Our starting design was a 92-residue helical minibinder, set against a cytoplasmic protein from Kocuria. Every structure and every verdict on binding here was computed, not measured.

The target sequence: MDGEQIQDYAASVAAELPSAEKDFPFGDETTVYRVAGKIFILVASPYGRPLVNLKVDPEHSVALRQTVAGIEPGWHMNKKHWISLAGSEQITEDLVTELVHESYELIVESLPRKNRPVEYRFRAD

The starting binder: MVISSEEAIREAKKLVKEIKRVLEELEKSDPTEEDLREAYQVMVKAYRRVFKYAKQAEKRGDKKAVKELKKFMKEIDKYLERFFDFVEKLQQ

A model of the two together, with the target as the first chain:
């Protein structure tokens, strides 16, 4: 997928997640999606380069960055906990879906059960 | 705008000092969303400017200036990492 395709698809997946809210806290050129006030996806095109930033488990981040072209350390974000998706033929819709869900779940699992979306308050982690 | 490598390095150093000050003041306050937005914009605009200076120095073949300007870019990136870590703590 090219970078703009990744951005559009990732945003479509994020918008369908329970209690996900779209916002522009850093200006209209940077789109975020939040769950319980916490960012799980950031969409921006710095210098005309379309990127999607996602939270990720650190060990999974290392594996992805080593094996998937277009997955990079989180641009301007914590390099241990965030990755960037850039345009690449190795990035598929299925992979984007999995990574958006992983980012969302990492945020939700960090919340006290009472603060989680109702869909996740009684689920096994 | 094209400037000399010496001017570019001087300007990049000033921008990094300003970013440090802005971020330190932000961290000591109870910032509004507008305060966060303004701080973010200062930092990314500074990164963009230093990136442009590095590209100009590269076109001139000034390898020493490119290396120095890339160090400033990495420093701004670290301040942006610190900014987003701070934002994440506010959301707890």
């Amino acid at each position: 997928m090219d970078g703009e395709q990744i951005q559009d698809y990732a945003a479509s997946v994020a918008a369908e997640l329970p209690s996900a809210e779209k916002d522009f806290p850093f200006g209209d050129e940077t789109t975020v999606y939040r769950v319980a006030g916490k960012i799980f996806i950031l969409v921006a095109s710095p210098y005309g380069r379309p990127l999607v930033n996602l939270k990720v488990d650190p060990e999974h981040s290392v594996a992805l960055r080593q094996t998937v072209a277009g997955i990079e350390p989180g641009w301007h974000m914590n390099k241990k906990h965030w990755i960037s998706l850039a345009g690449s033929e190795q990035i598929t819709e299925d992979l984007v879906t999995e990574l958006v869900h992983e980012s969302y779940e990492l945020i939700v699992e960090s919340l006290p059960r009472k603060n989680r979306p109702v869909e996740y308050r009684f689920r096994a982690d | 705008m094209v400037i000399s490598s010496e001017e570019a390095i001087r300007e990049a150093k000033k921008l990094v000092k300003e970013i440090k000050r802005v971020l330190e003041e932000l961290e000591k306050s109870d910032p509004t969303e507008e305060d966060l937005r303004e701080a973010y914009q200062v930092m990314v605009k500074a990164y963009r400017r230093v990136f442009k200076y590095a590209k100009q120095a590269e076109k001139r073949g000034d390898k020493k200036a490119v290396k120095e300007l890339k160090k400033f870019m990495k420093e701004i990136d670290k301040y942006l990492e610190r900014f987003f870590d701070f934002v994440e703590k506010l959301q707890q």

The binder met the target with its second and third helices. Its Arg37, Tyr40, Phe83 and Phe84 gathered around target Phe26, on a loop, and Phe84 also reached target Leu42 and Met77. Binder Asp77, Leu80 and Glu81 lay along another target loop, from His76 to Lys79, while binder Tyr47 rested against target Tyr47, Trp75 and His76. Binder Glu33 and Glu88 formed salt bridges with target Arg34 and Lys55. This design was our first running best, and all mutations were made in the binder.

## Trial 1

Relative to the running best, L36V+F84Y made a poorer predicted binder. Position 36 only grazed target Phe26, before and after. Tyr84 kept the phenylalanine's contacts with target Phe26, Leu42 and Met77 and added target His76. A hydroxyl may have been unwelcome among such greasy neighbours, though the contacts showed no clear cause.

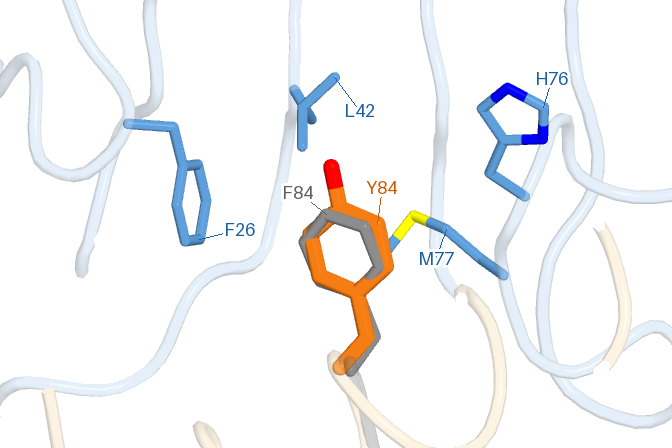
F84Y beside target Phe26, Leu42, His76 and Met77, with the old side chain gray, the new one orange and target residues blue. Throughout, dashed lines are the polar contacts of just the one model drawn; the text follows the consensus of the predictions, so the two can differ.

## Trial 2

Next came F83R+D85H, whose predicted binding was far weaker than that of the running best. The variant could not be placed reliably, so there were no new contacts to read. Phe83 had leaned on target Phe26, while Asp85 merely brushed target Asn78. Trading an aromatic partner for a charged one was the likelier problem.

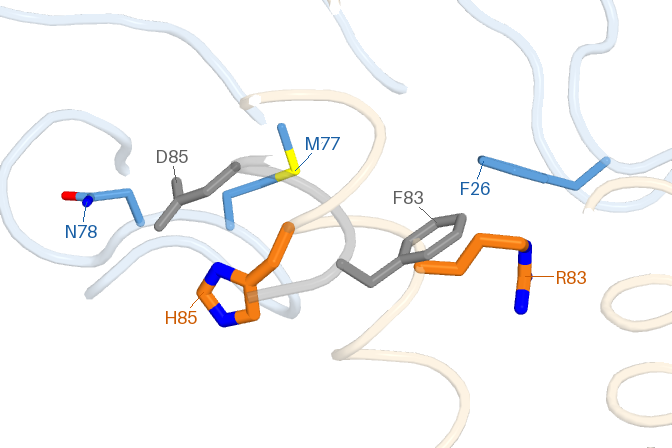
F83R+D85H with target Phe26, Met77 and Asn78.

## Trial 3

L36E+D77G against the running best: much weaker in the prediction, with no dependable binding position. Asp77 had hydrogen-bonded to both the backbone and side chain of target His76 and paired with target Lys79. Glycine can do none of that side-chain work and tends to loosen helices. Glu36 also put a charge where leucine had skimmed target Phe26, so either could have contributed.

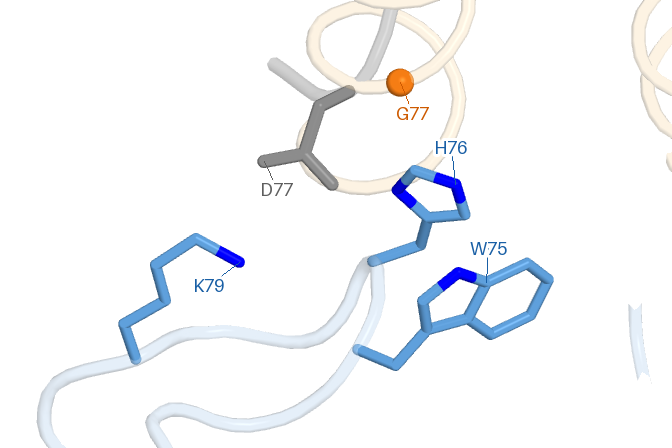
D77G with target Trp75, His76 and Lys79.

## Trial 4

When we introduced Y47Q+D77Y+E81I, we saw far looser predicted binding, and the complex became uncertain. Binder Tyr47 gave up the ring that had met target Tyr47, Trp75 and His76. Both acids paired with target Lys79 disappeared too, along with Asp77's hydrogen-bonding carboxylate. With so much changed, we could not single out a cause.

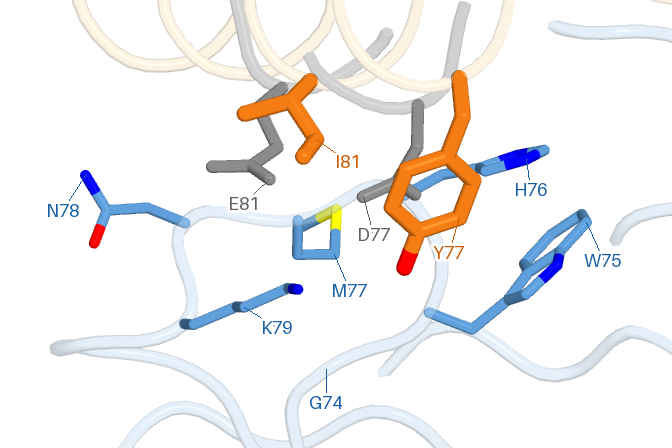
D77Y+E81I along the target stretch from Gly74 to Lys79.

## Trial 5

L80F+F84V gave what was likely a much poorer binder, by prediction, and no trustworthy arrangement emerged. Leu80 had sat against target His76, and Phe84 had spanned target Phe26, Leu42 and Met77. Valine is hydrophobic but probably too short to bridge those residues, although the bulkier residue at 80 was not tested alone.

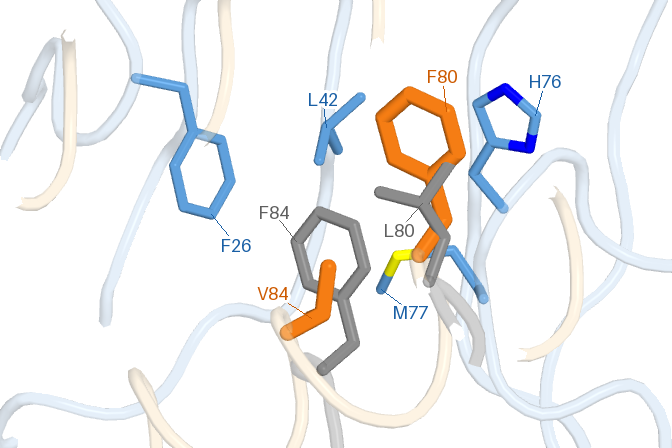
L80F+F84V with target Phe26, Leu42, His76 and Met77.

## Trial 6

Y40K+D77K appeared to impair predicted binding severely, leaving the binder without a settled position. Lys40 removed a ring from beside target Phe26. Lys77 put a positive charge where aspartate had paired with target Lys79, plausibly turning attraction into repulsion.

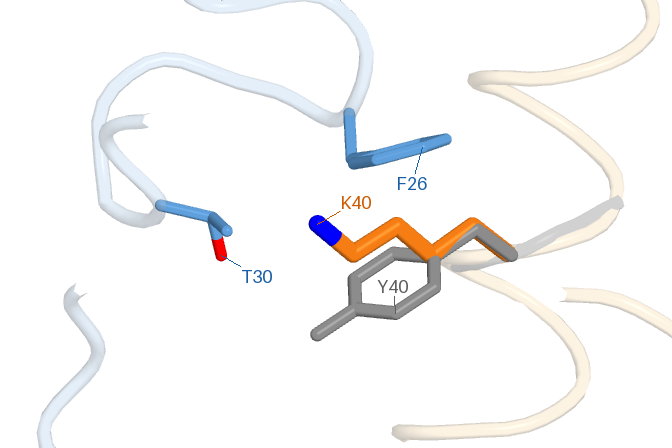
Y40K, laid onto the earlier design's pose, with target Phe26 and Thr30.

## Trial 7

Compared with the running best, F84D+E88I made a far poorer predicted binder, with no reliable fit. Asp84 brought a charge to the spot facing target Phe26, Leu42 and Met77, where shedding its water would be costly. Ile88, meanwhile, could not replace glutamate's salt bridge to target Lys55.

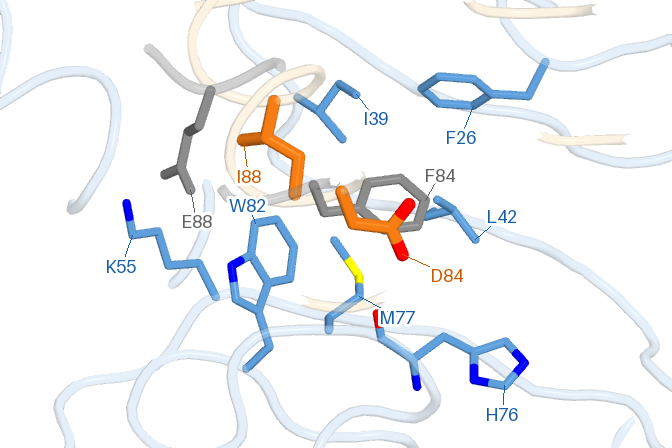
F84D+E88I, laid onto the earlier design's pose, with target residues including Phe26, Leu42, Lys55 and Met77.

## Trial 8

For R37Q+Y40Q+Q91Y, modelled binding was much weaker, and the placement was doubtful. Arg37 and Tyr40 had both pressed against target Phe26, and glutamines would offer that ring less surface. Tyr91 also replaced a glutamine that had hydrogen-bonded to the backbone of target Gly37, so the loss may have been shared between sites.

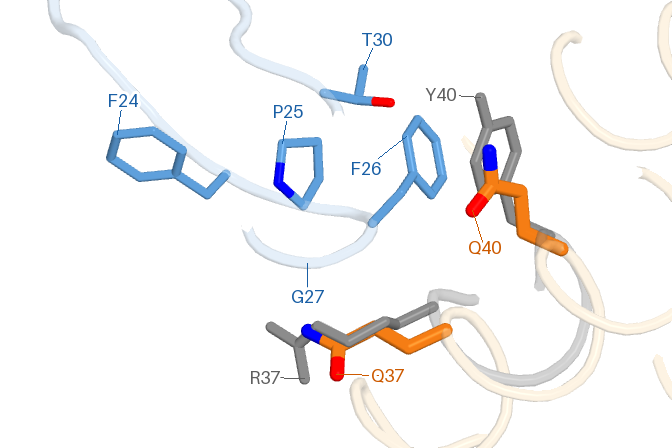
R37Q+Y40Q with target Phe24, Pro25, Phe26, Gly27 and Thr30.

## Trial 9

E81D+D85K+E88A versus the running best: far weaker, as computed, with no convincing complex. Asp81 shortened the acid that had reached target Lys79, Lys85 reversed a charge near target Asn78, and Ala88 removed the partner of target Lys55. Together they made this helix less negative opposite those lysines, which may explain the drop.

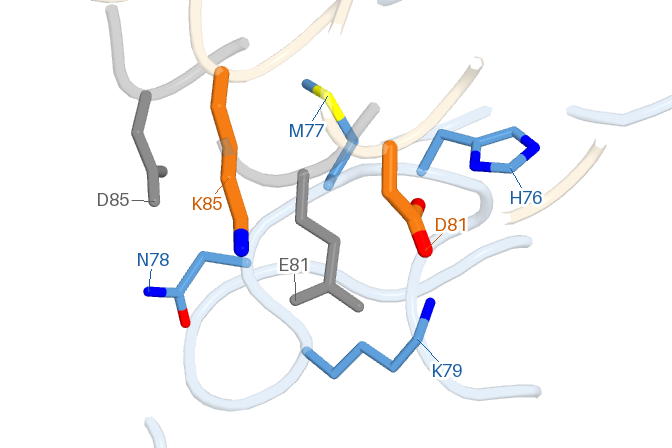
E81D+D85K with target His76, Met77, Asn78 and Lys79.

## Trial 10

With Y47L+Q91H, we saw looser predicted binding. Binder Leu47 still touched target Tyr47 but no longer reached target Trp75 or His76, and binder Arg48 lost contact with that tyrosine. His91 exchanged glutamine's contacts with target Gly37 and Lys38 for a hydrogen bond to target Arg34. The new contacts apparently did not make up for the old.

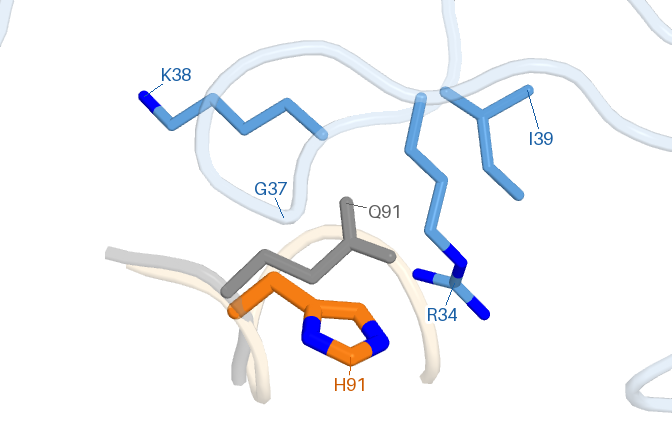
Q91H with target Arg34, Gly37, Lys38 and Ile39.

## Trial 11

D77N+D85A+Q91M was predicted to be a much poorer binder, and its position could not be pinned down. Asparagine keeps aspartate's shape but lacks the charge that had engaged target Lys79. Ala85 removed another acid, near target Asn78, and Met91 lacked the amide that had sat by target Gly37. This hinted, without proof, that charge mattered at 77.

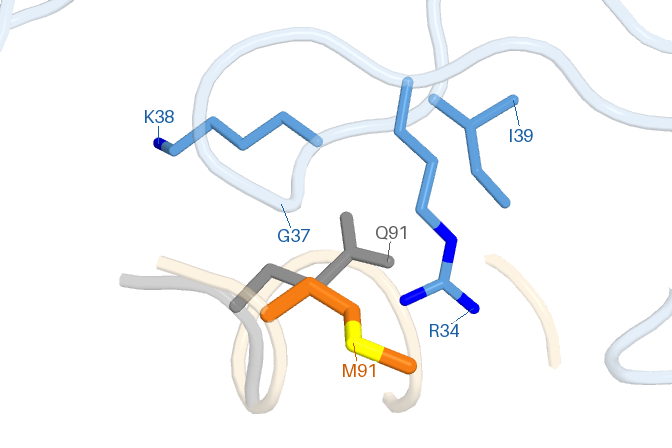
Q91M, laid onto the earlier design's pose, with target Arg34, Gly37, Lys38 and Ile39.

## Trial 12

E81N+Q91K+Q92H appeared to weaken modelled binding greatly, and gave no credible placement. Asn81 lacked the charge to pair with target Lys79, and His92 replaced a residue that scarcely met target Lys38. Lys91 put a positive charge near target Lys38 and Arg34, where repulsion was plausible. After twelve trials, the starting design remained the running best.

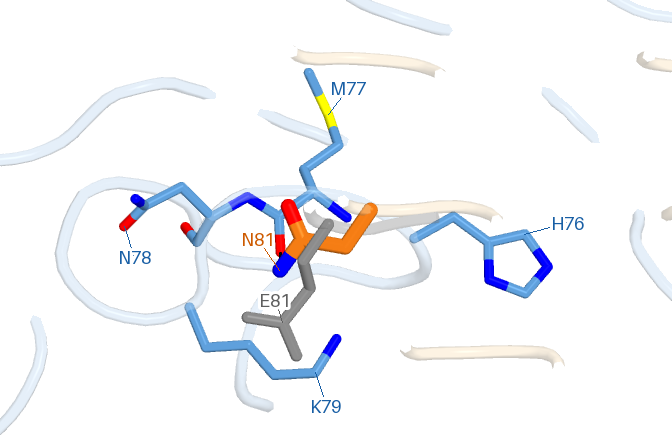
E81N with target His76, Met77, Asn78 and Lys79.

## Trial 13

Relative to the running best, E34K+L80F+E81V made a better predicted binder. Position 34 had no steady target contact in either form. Phe80 met target His76 as leucine had, perhaps with a broader face. Val81 retained the backbone hydrogen bond to target His76 and the contact with target Met77, but let go of target Asn78 and Lys79.

So the salt bridge from 81 was dispensable here, and Phe80's acceptance pointed toward F84V as the trouble in trial 5. No single mutation could claim the gain, and all three were carried forward.

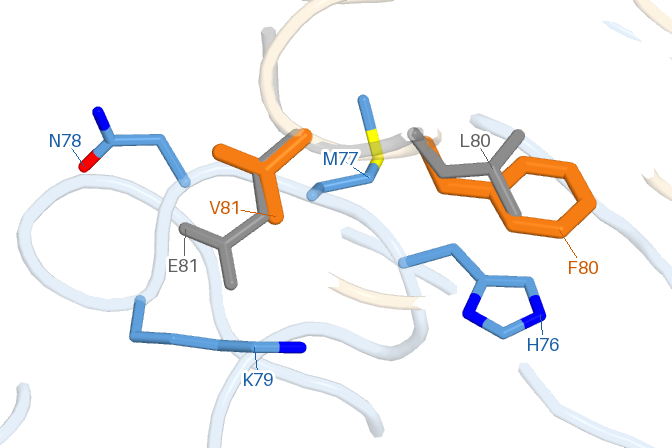
L80F+E81V with target His76, Met77, Asn78 and Lys79.

## Trial 14

We then assessed D77Q+F84Q, whose predicted binding was far weaker than that of the new running best. No reliable complex was found. Gln77 was longer and uncharged where aspartate had gripped target His76 and Lys79, and Gln84 put a polar amide against the hydrophobic patch at target Phe26, Leu42 and Met77.

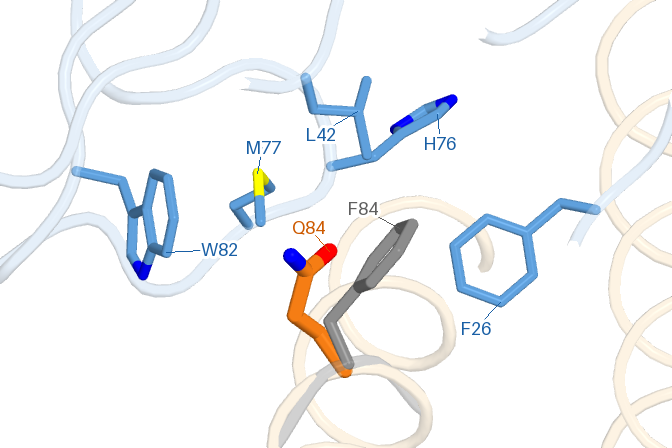
F84Q, laid onto the earlier design's pose, with target Phe26, Leu42, His76, Met77 and Trp82.

## Trial 15

Y47D+Q91E against the running best: much stronger in the prediction. Binder Asp47 gave up target Trp75 and His76 but hydrogen-bonded to target Tyr47, which binder Met73 now touched too. Leucine at 47 had made no such bond.

Glu91 stayed against target Lys38, though the hydrogen bonds from 91 were lost, as was the one from binder Gln41 to target Phe26. An acid plausibly suited the positive surroundings of target Lys38 and Arg34, even without a salt bridge. We could not divide the credit, and both mutations joined the running best.

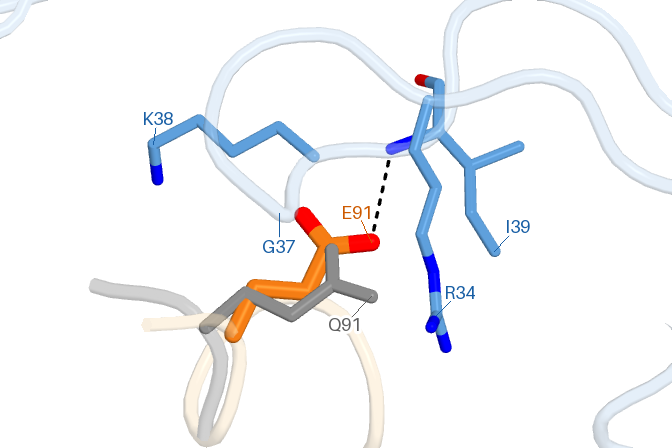
Q91E with target Arg34, Gly37, Lys38 and Ile39.

## Trial 16

When we introduced Y40R+F51I+E91Q, predicted binding became far looser. Arg40 still met target Phe26 but lost the tyrosine's contact and hydrogen bond with target Thr30. Ile51 touched target Tyr47, as phenylalanine had. Gln91 slipped away from target Lys38, only brushing target Arg34 and Gly37, and binder Glu33 and Arg37 loosened their hold on target Pro25. This fitted a preference for Tyr40 and Glu91 without isolating either.

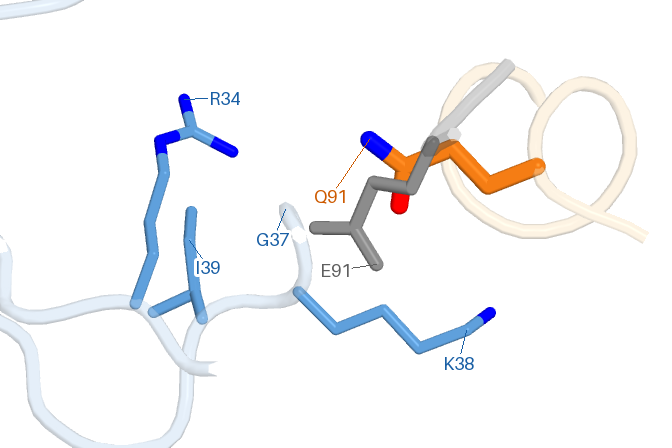
E91Q with target Arg34, Gly37, Lys38 and Ile39.

## Trial 17

V50T+F51H was likely on par with the running best in predicted binding. Position 50 stayed out of steady contact, and His51 kept a ring against target Tyr47. Binder Gln41 regained its hydrogen bond to the backbone of target Phe26, while binder Arg48 lost a salt bridge with target Glu29, changes that may have offset each other. The running best stayed as it was.

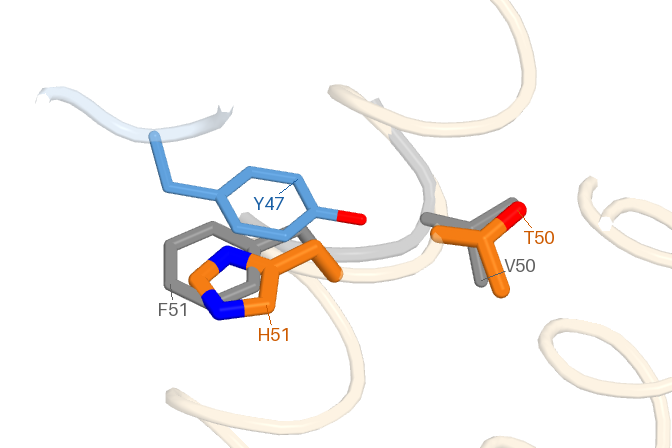
V50T+F51H with target Tyr47.

## Trial 18

R37S+Y40W+F51H appeared to impair predicted binding. Ser37 lost arginine's hydrogen bond to the backbone of target Pro25 and only skimmed that loop. Trp40 kept target Phe26 but lost target Thr30, and a new salt bridge from binder Glu91 to target Arg34 did not compensate. His51 still met target Tyr47 and had been tolerated in trial 17, so the changes at 37 and 40 were the likelier cause.

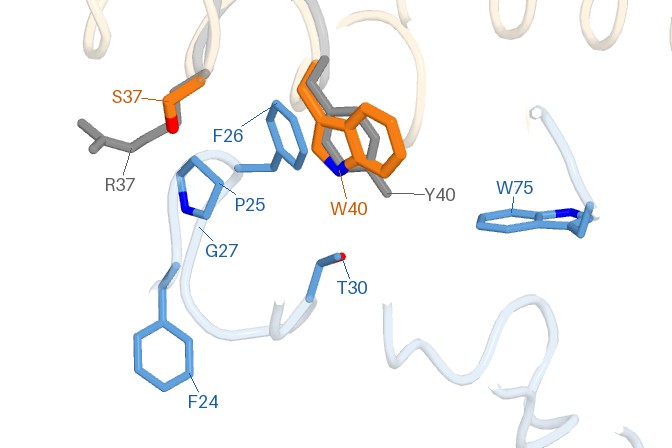
R37S+Y40W with the target loop from Phe24 to Gly27, plus target Thr30 and Trp75.

## What the predictions favored

The overall best came from trial 15 and carried E34K+Y47D+L80F+E81V+Q91E. Its interface was modelled with confidence, and its predicted binding was far stronger than that of the start.

The final binder: MVISSEEAIREAKKLVKEIKRVLEELEKSDPTEKDLREAYQVMVKADRRVFKYAKQAEKRGDKKAVKELKKFMKEIDKYFVRFFDFVEKLEQ

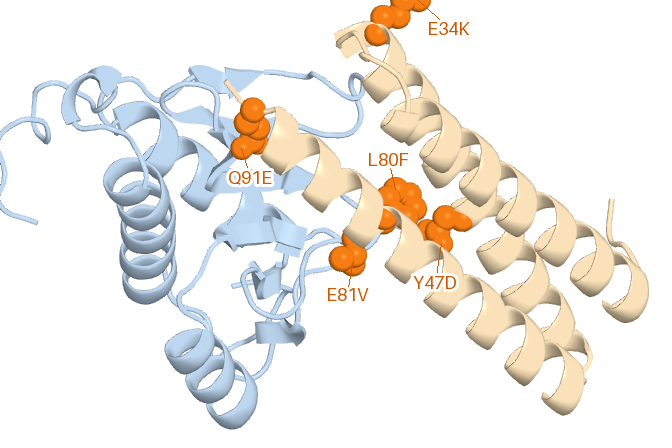
The whole final complex, with the target pale blue, the binder pale orange and the side chains that differ from the start as orange spheres.

So what did this target want? Since mutations always came in groups, these are inferences. The predictions favored enclosing target Phe26 with binder Arg37, Tyr40, Phe83, Phe84 and Val87. Arginine at 37 and tyrosine at 40 also supplied hydrogen bonds to target Pro25 and Thr30, while a large nonpolar ring at 84 reached target Leu42 and Met77.

At target His76 and Lys79, they favored a short acid, binder Asp77, with hydrophobic Phe80 and Val81 alongside. Target Tyr47 suited a hydrogen-bonding aspartate at binder position 47, flanked by Met73 and a ring at 51, either phenylalanine or histidine. Acids at binder positions 88 and 91 complemented target Lys55 and Lys38.

The predictions argued against shrinking Phe84 or making it polar, stripping side-chain surface from around target Phe26, replacing Asp77, or pointing positive charges at the target's lysines.